# Mutating a nanobody against 5-formyltetrahydrofolate cyclo-ligase

The target is 5-formyltetrahydrofolate cyclo-ligase from a Tissierellia bacterium: MSQNEKKTIRQQILEKRGKFFVTEDVEQASCVIMNRLKDEPAYQQAQTIMCFISFGTEVDTHQFIKQALHEGKRILVPYIASKKDGMKTSEIKDFSELEIGYFNILTPKSDYLRLTEERPDLVIVPGVAFSKDGYRIGYGGGFYDRYLGDQTDPSPRIAIGFQLQVVEQVPVEPFDIAVDKLITEQTVYTFAGQEAD

The starting binder is a 123-residue nanobody: QVKLEESGGGSVQAGGSLRLSCAASGHIYGLYVMGWFRQVPGKEREGVARILIGTDITWYADSVRDRFTISQDNAKNTVYLQMNSLKLEDTAIYYCTLKASFVINPSEKRYVWGQGTQVTVSS

Predicted starting complex, target first:
Amino acid sequence: MSQNEKKTIRQQILEKRGKFFVTEDVEQASCVIMNRLKDEPAYQQAQTIMCFISFGTEVDTHQFIKQALHEGKRILVPYIASKKDGMKTSEIKDFSELEIGYFNILTPKSDYLRLTEERPDLVIVPGVAFSKDGYRIGYGGGFYDRYLGDQTDPSPRIAIGFQLQVVEQVPVEPFDIAVDKLITEQTVYTFAGQEAD
Amino acid sequence: QVKLEESGGGSVQAGGSLRLSCAASGHIYGLYVMGWFRQVPGKEREGVARILIGTDITWYADSVRDRFTISQDNAKNTVYLQMNSLKLEDTAIYYCTLKASFVINPSEKRYVWGQGTQVTVSS
């Protein structure tokens, strides 16, 4: 599988997602996805959730994060100091602790940075494209595969995305990590082969 | 706080053309969509045209496709709706809209609407 194949799929899906973003349906689709996520036992039982802060045309996580904090959940967000150091997590206690960083992506303000190696009870996983066997194409940094792969005690992993992001196959590399579920506005995919305990 | 200033409406004979303008001011973070809805009094609002600012990605209602063109001037934070081959059924109040991908302050709105611009097409 070539990096050109991943690049082509990524470009096609990002174009489709942009076209969806300009429609009236995108907000309702995000609401449906988040309601389905809140109905998941993994969400209901989780106290500490690691969740990405959505940007661009992604499924909107901002209201979900605010609501989860209001419900008393603890929220860890991605923090990337450098590409070499990979992705770490920082706990936020209020959405106002975020600021606009490079490329208009929200990041914790320096005074509110609470880096932690705590294992979250649930990881909400982003992506550009998702296969029907639980793999994904990300934005190209490999951050989630490394973060998830480094967990000695794997957290449950639920990806969220629009149905248009689902493809038949994605190229899979040896260290790529599958998710347990994918939630779209149309359905919930459950993938076999995770922990059998 | 995002604000929208609209201009360009008026009356025209069927087959004619009009151009609407909408200028956005205030802090806008991340990606955002601008465009128009229209409403005939007593009926539901319907989307007309939208553009994802900073890209070539557009959307048009079927009823206006190939007659209306949305465009942007990023230097002025302004979008334009060129309405050609106007029909009687295009008569409506046209509302400029902006949808931001997010807001930081809780008092800010992600969805902002202009006050509306009357377009009247006569036979």
């Amino acid at each position: 599988m070539s990096q050109n194949e991943k690049k082509t799929i990524r470009q096609q899906i990002l174009e489709k997602r942009g076209k969806f973003f300009v429609t009236e349906d995108v907000e309702q689709a995000s609401c449906v996805i988040m309601n389905r996520l809140k109905d998941e036992p993994a969400y209901q039982q989780a106290q500490t959730i690691m969740c990405f802060i959505s940007f661009g045309t992604e499924v909107d996580t901002h209201q979900f994060i605010k609501q989860a904090l209001h419900e008393g959940k603890r929220i860890l967000v991605p923090y990337i100091a450098s590409k070499k150091d990979g992705m770490k997590t920082s706990e936020i206690k209020d959405f106002s602790e975020l600021e606009i960083g490079y490329f208009n992506i929200l990041t914790p303000k320096s005074d509110y940075l609470r880096l932690t190696e705590e294992r979250p009870d649930l990881v909400i996983v982003p992506g550009v494209a998702f296969s029907k066997d639980g793999y994904r194409i990300g934005y190209g940094g490999g951050f989630y595969d490394r973060y998830l792969g480094d967990q000695t005690d794997p957290s449950p992993r639920i990806a969220i995305g629009f149905q248009l992001q689902v493809v038949e196959q994605v190229p899979v590399e040896p260290f790529d990590i599958a998710v347990d579920k994918l939630i779209t506005e149309q359905t919930v995919y459950t993938f076999a082969g995770q922990e059998a305990d | 706080q995002v604000k929208l200033e609209e201009s360009g409406g008026g009356s025209v004979q069927a087959g004619g053309s009009l151009r609407l303008s909408c200028a956005a001011s205030g802090h806008i973070y991340g990606l955002y969509v601008m465009g128009w809805f229209r409403q005939v009094p007593g009926k539901e609002r319907e989307g007309v045209a939208r553009i994802l600012i900073g890209t070539d990605i557009t959307w048009y209602a079927d009823s206006v496709r190939d007659r209306f063109t949305i465009s942007q001037d990023n230097a002025k934070n302004t979008v334009y709706l060129q309405m050609n081959s106007l029909k009687l059924e295009d008569t409506a109040i046209y509302y400029c809209t902006l949808k931001a991908s997010f807001v930081i302050n809780p008092s800010e709105k992600r969805y902002v609407w202009g006050q509306g611009t009357q377009v009247t097409v006569s036979s």

Numbering runs sequentially along each chain, without an antibody scheme. The site spans the target's helical G18, K19, F21, V22, E27 and H62, its loop residues E24, G56 and D60, and its strand residues I100 and L106, mixing hydrophobic and acidic surfaces.

All structures here are computed, so every binding effect is a prediction rather than a measurement. Each variant is built from, and compared with, the best design so far, called the incumbent.

## K99W and Y111N

Against the starting design, K99W with Y111N is predicted to make a far poorer binder. In the binder's CDR3, K99 originally hydrogen-bonds to the backbone of target F21, and Y111 to target E27. The variant cannot be placed reliably, so its contacts are unknown and neither mutation can be blamed alone.

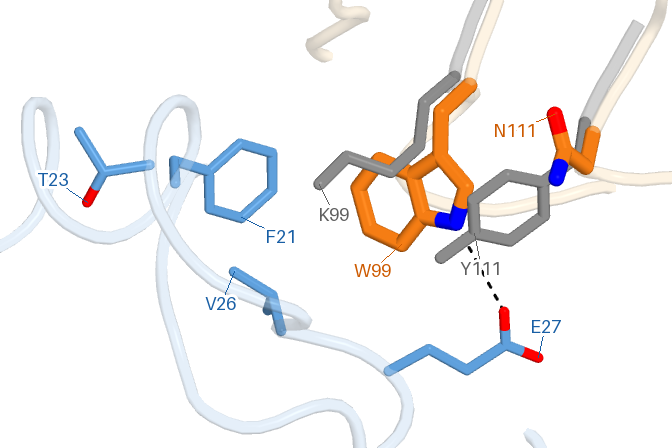
K99W and Y111N near target F21, T23, V26 and E27, with old side chains gray, new ones orange and target residues blue. Throughout, dashed lines are the polar contacts of just the one model drawn; a bond that most other predictions lack is treated as absent in the text.

## L31N and Y111T

After L31N and Y111T, the binder is expected to hold the target more loosely than the incumbent does. CDR1 position 31 still meets target G56, but T111 loses the tyrosine's contact and hydrogen bond with target E27. Threonine carries a hydroxyl too, though probably on too short a side chain.

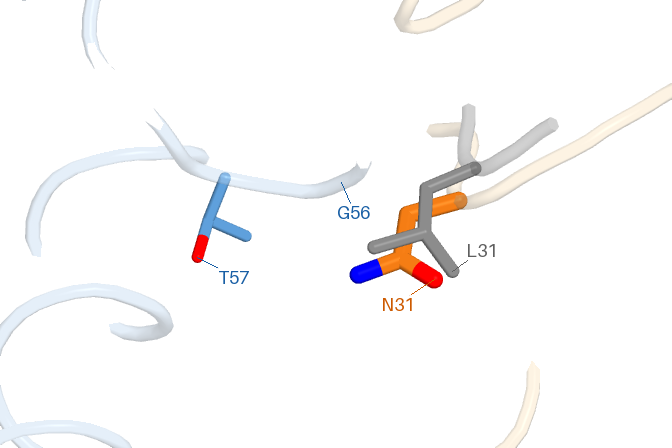
L31N near target G56 and T57.

## F102H and R110Y

F102H with R110Y appears to improve predicted binding. In CDR3, F102 lies against target H62, I100 and L106; histidine instead hydrogen-bonds to S54 and nestles against S54, F55, G56 and H62. Its polar ring plausibly suits this loop. Y110 replaces a salt bridge to target D60 with a hydrogen bond and also contacts E27.

The binder repositions: its K99 gains a hydrogen bond to the backbone of target E24 and its S101 meets F21, while its F37 and R50 leave E24, ending a salt bridge from R50. Both mutations enter the incumbent.

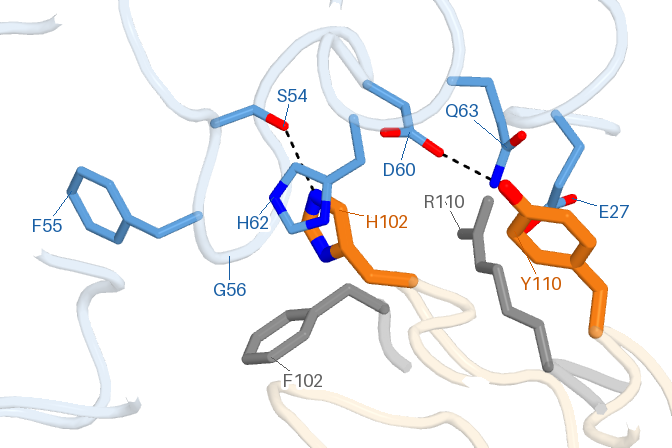
F102H and R110Y near target E27, S54, F55, G56, D60 and H62.

## S101T and Y111K

The binder receives S101T and Y111K, and the computed outcome is a decline. T101 keeps serine's contact with target F21, but K111 finds no lasting partner. A positive charge at this position apparently does not replace the tyrosine's grip on the acidic target E27.

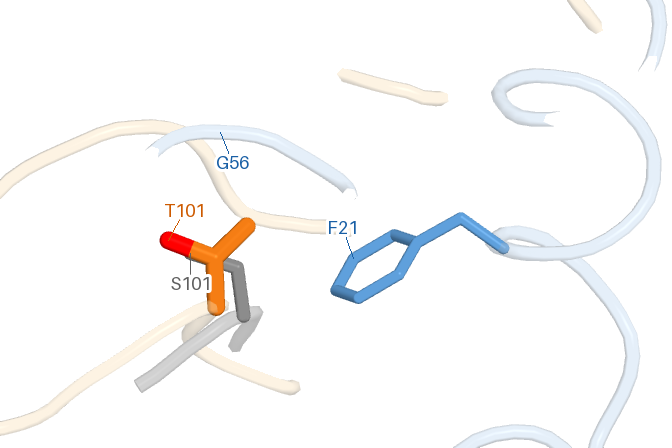
S101T near target F21 and G56.

## S101Y and I104F

S101Y with I104F is predicted to leave a much poorer binder than the incumbent. Beforehand, binder S101 sits against target F21 and binder I104 only grazes K66. Two aromatic rings may crowd CDR3, but no dependable binding arrangement emerges to confirm this.

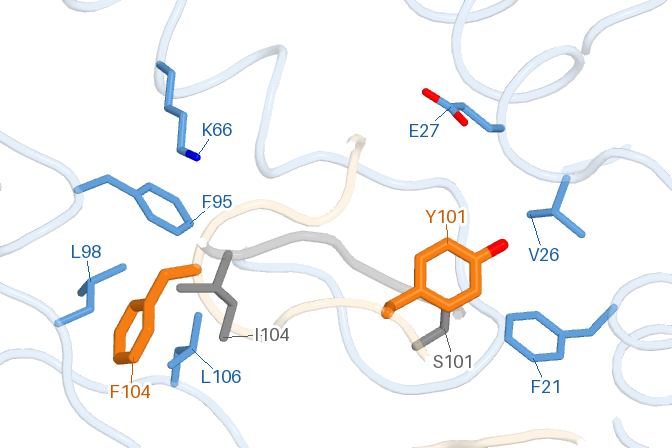
S101Y and I104F near target F21, V26, E27, K66 and L106.

## Y29F and Y32R

With Y29F and Y32R in CDR1, the modelled hold on the target is far looser. Binder Y29 rests on target I100, N104 and L106 and hydrogen-bonds to the N104 backbone; phenylalanine, lacking the hydroxyl, keeps only I100. R32 loses a faint contact with target F21.

Binder R50 and K99 gain salt bridges, but the hydrogen bonds from K99 to the target E24 backbone and from H102 to target S54 disappear. The added charge pairs apparently do not compensate.

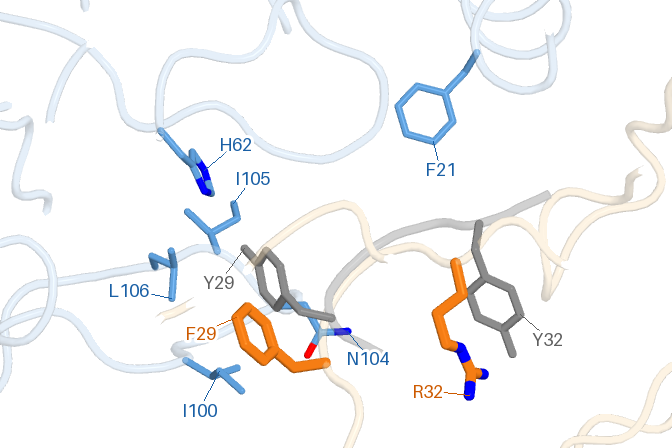
Y29F and Y32R near target F21, I100, N104 and L106.

## L31M

L31M appears to strengthen binding in the model. Both leucine and methionine lie against target G56, so the contacts do not explain the gain, although a flexible, unbranched side chain may fit better over glycine's exposed backbone. The effect belongs to this lone mutation, which joins the incumbent.

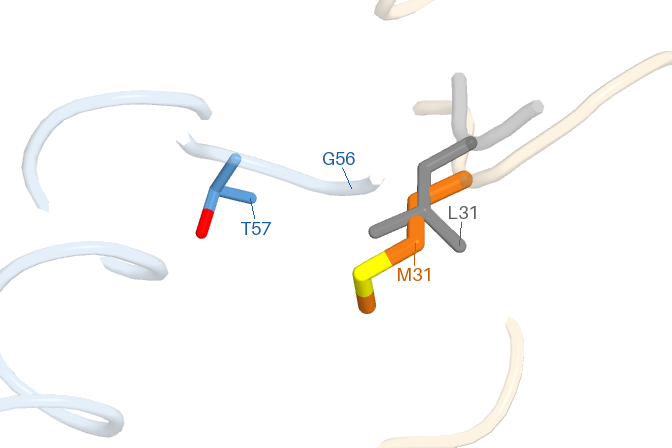
L31M near target G56 and T57.

## H27E and K99F

The mutations H27E and K99F bring a steep predicted decline. Binder H27 only brushes target I100, whereas K99 lies along target F21 and hydrogen-bonds to the backbones of F21 and E24. Phenylalanine's ring cannot donate those bonds, a likely cost, though the variant yields no trustworthy complex to inspect.

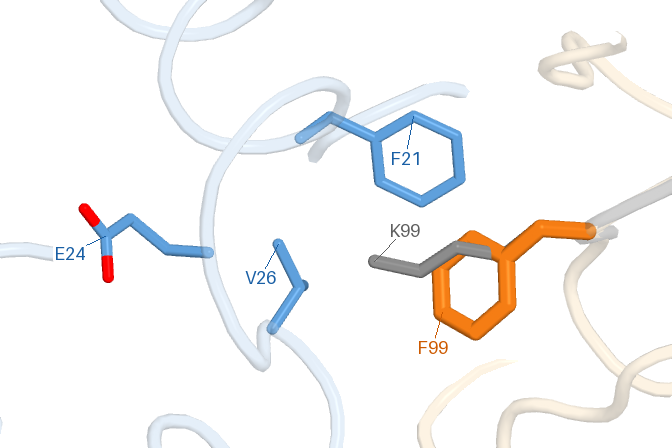
K99F, laid onto the earlier design's pose, near target F21, E24 and V26.

## K99Q and A100P

Relative to the incumbent, K99Q with A100P is expected to give a far weaker binder. Glutamine can donate hydrogen bonds but lacks lysine's reach and charge. Proline, replacing an alanine that skims target F21, may constrain CDR3. With the variant's placement uncertain, both explanations remain conjecture.

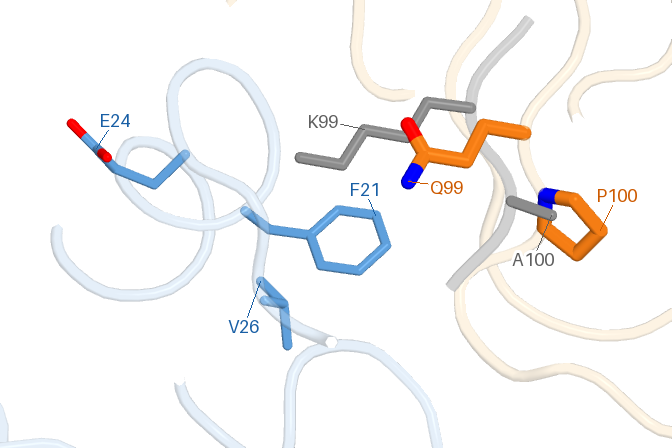
K99Q and A100P near target F21, E24 and V26.

## H102L and I104E

After H102L and I104E, the binder is predicted to grip much more loosely. Leucine abandons histidine's hydrogen bonds to target S54 and settles against I100 and L106, partners of the original phenylalanine. Binder E104 loses isoleucine's slight contacts with target H62, K66 and L106. The binder also moves, separating its Y29 from target N104 and loosening its R50 from V22.

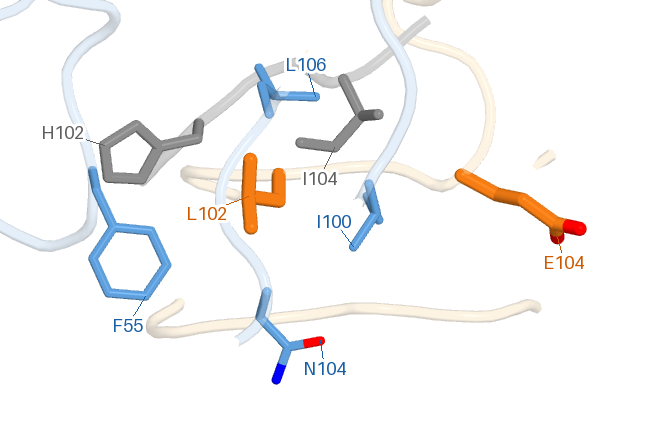
H102L and I104E, with the old binder laid onto the new pose, near target F55, I100, N104 and L106.

## Y29H and I57M

Y29H with I57M appears to impair modelled binding severely. In CDR2, M57 preserves isoleucine's contacts with target E15, G18 and K19. Binder H29, however, retains only target I100, losing L106 and N104 with its backbone hydrogen bond. The shorter ring probably cannot span this strand surface.

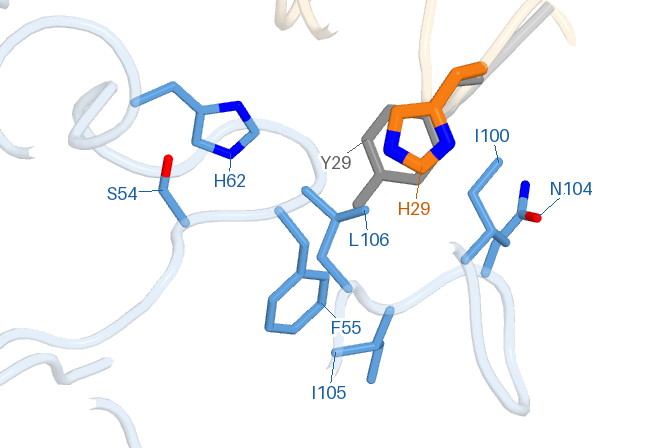
Y29H near target I100, N104, I105 and L106.

## Y110G

The single mutation Y110G produces a decline in predicted binding. Glycine gives up tyrosine's contact with target E27 and hydrogen bond to D60. Binder K99 and H102 also lose their hydrogen bonds to the target backbone, suggesting that a substantial side chain at 110 steadies the rest of CDR3.

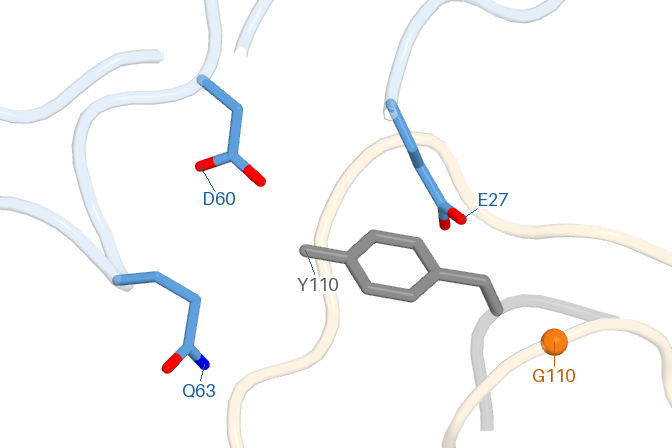
Y110G near target E27, D60 and Q63.

## K99L and I104V

Against the incumbent, K99L with I104V is predicted to leave a far poorer binder. Valine trims a side chain with only marginal contacts, whereas leucine removes the amine that binds the backbones of target F21 and E24. The latter seems the likelier cause, but no credible complex is obtained.

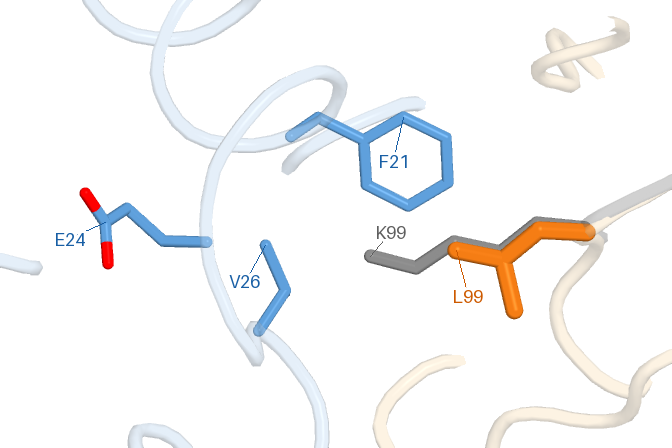
K99L, laid onto the earlier design's pose, near target F21, E24 and V26.

## V33A and Y110R

After V33A and Y110R, the binder is expected to hold the target more tightly than the incumbent does. In CDR1, the smaller A33 keeps target F21 but releases V22. The restored R110 now forms salt bridges with both target E27 and D60, whereas the starting arginine reached only D60. Binder S101 also gains target G56.

Charge complementarity is a plausible explanation, though the contribution of A33 cannot be separated. Both mutations are carried forward.

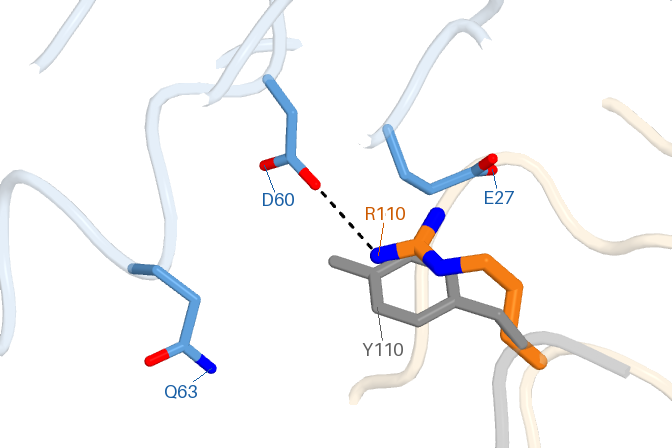
Y110R near target E27, D60 and Q63.

## L52I and I57V

L52I with I57V appears to weaken predicted binding greatly. In CDR2, I52 keeps target G18 and F21 and adds V22, while the shorter V57 keeps G18 and K19 but loses E15. Further away, target E27 loses its salt bridge with binder K99 and its hydrogen bond with Y111. Even conservative changes along this helix may therefore disturb CDR3.

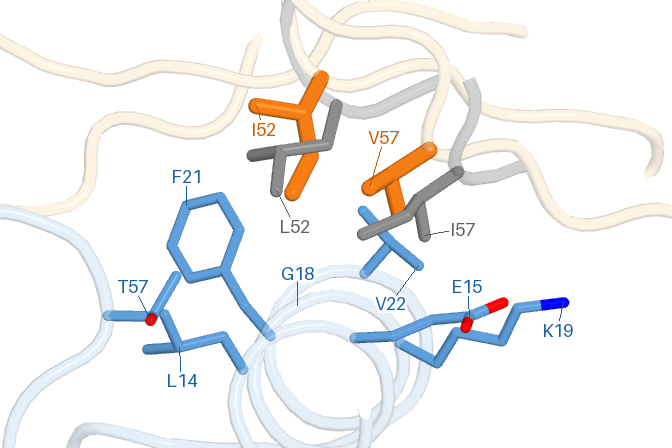
L52I and I57V near target E15, G18, K19, F21 and V22.

## Y29F and K99N

Y29F is combined with K99N, and the computed result is a decline. Binder F29 keeps target I100, N104 and L106 but loses F55 and the hydrogen bond to N104. Binder N99 merely brushes target F21, forfeiting lysine's backbone hydrogen bonds and salt bridge to E27, and Y111 also loses its bond to E27. Either mutation could account for the decline.

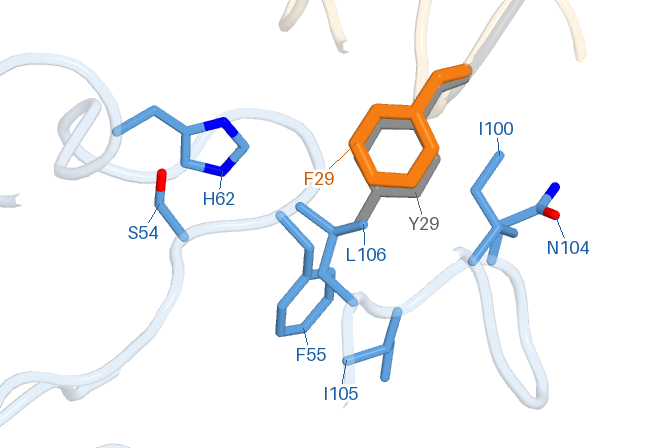
Y29F near target F55, I100, N104 and L106.

## A100L and H102L

A100L with H102L is predicted to make a much poorer binder than the incumbent. Binder L100, like alanine, only skims target F21. L102 keeps target H62 but loses S54, F55 and G56, suggesting again that this loop prefers a polar ring. Binder M31 gains target T57, while Y29 loses its hydrogen bond to N104.

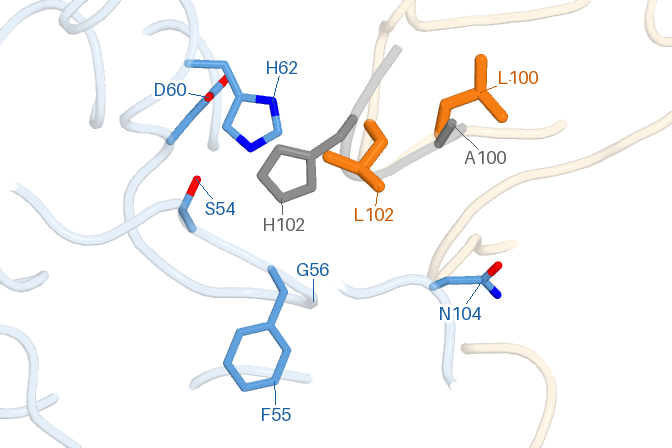
A100L and H102L near target S54, F55, G56 and H62.

## The final design

The best design overall carries L31M, V33A and F102H, with position 110 back to arginine. It is predicted to bind far better than the start, through a confidently modelled interface.

Its sequence is: QVKLEESGGGSVQAGGSLRLSCAASGHIYGMYAMGWFRQVPGKEREGVARILIGTDITWYADSVRDRFTISQDNAKNTVYLQMNSLKLEDTAIYYCTLKASHVINPSEKRYVWGQGTQVTVSS

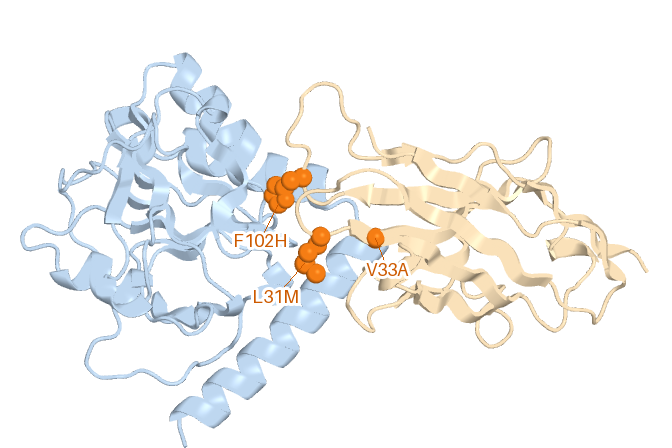
The final complex, with the target pale blue, the binder pale orange and side chains that differ from the start as orange spheres.

## What the target wants from a binder

The predictions favor a polar CDR3: lysine at 99 for the target's F21 and E24 backbones and E27, histidine at 102 for its S54 loop, arginine at 110 between its E27 and D60, and tyrosine at 111 for E27. Serine at 101 fits beside target F21 and G56.

In CDR1, they favor tyrosine at 29 against target F55, I100, N104 and L106, methionine at 31 over G56, and alanine at 33 beside F21. In CDR2, L52 and I57 supply hydrophobic cover for the target helix, while R50 and W59 meet target V22 and T23.

The models argue against replacing binder Y29, K99 or Y111, putting leucine at 102, stripping position 110 to glycine, adding bulk at 100, 101 or 104, or reshaping 52 and 57. Only L31M and Y110G are tested alone, so the other preferences are inferred from paired mutations.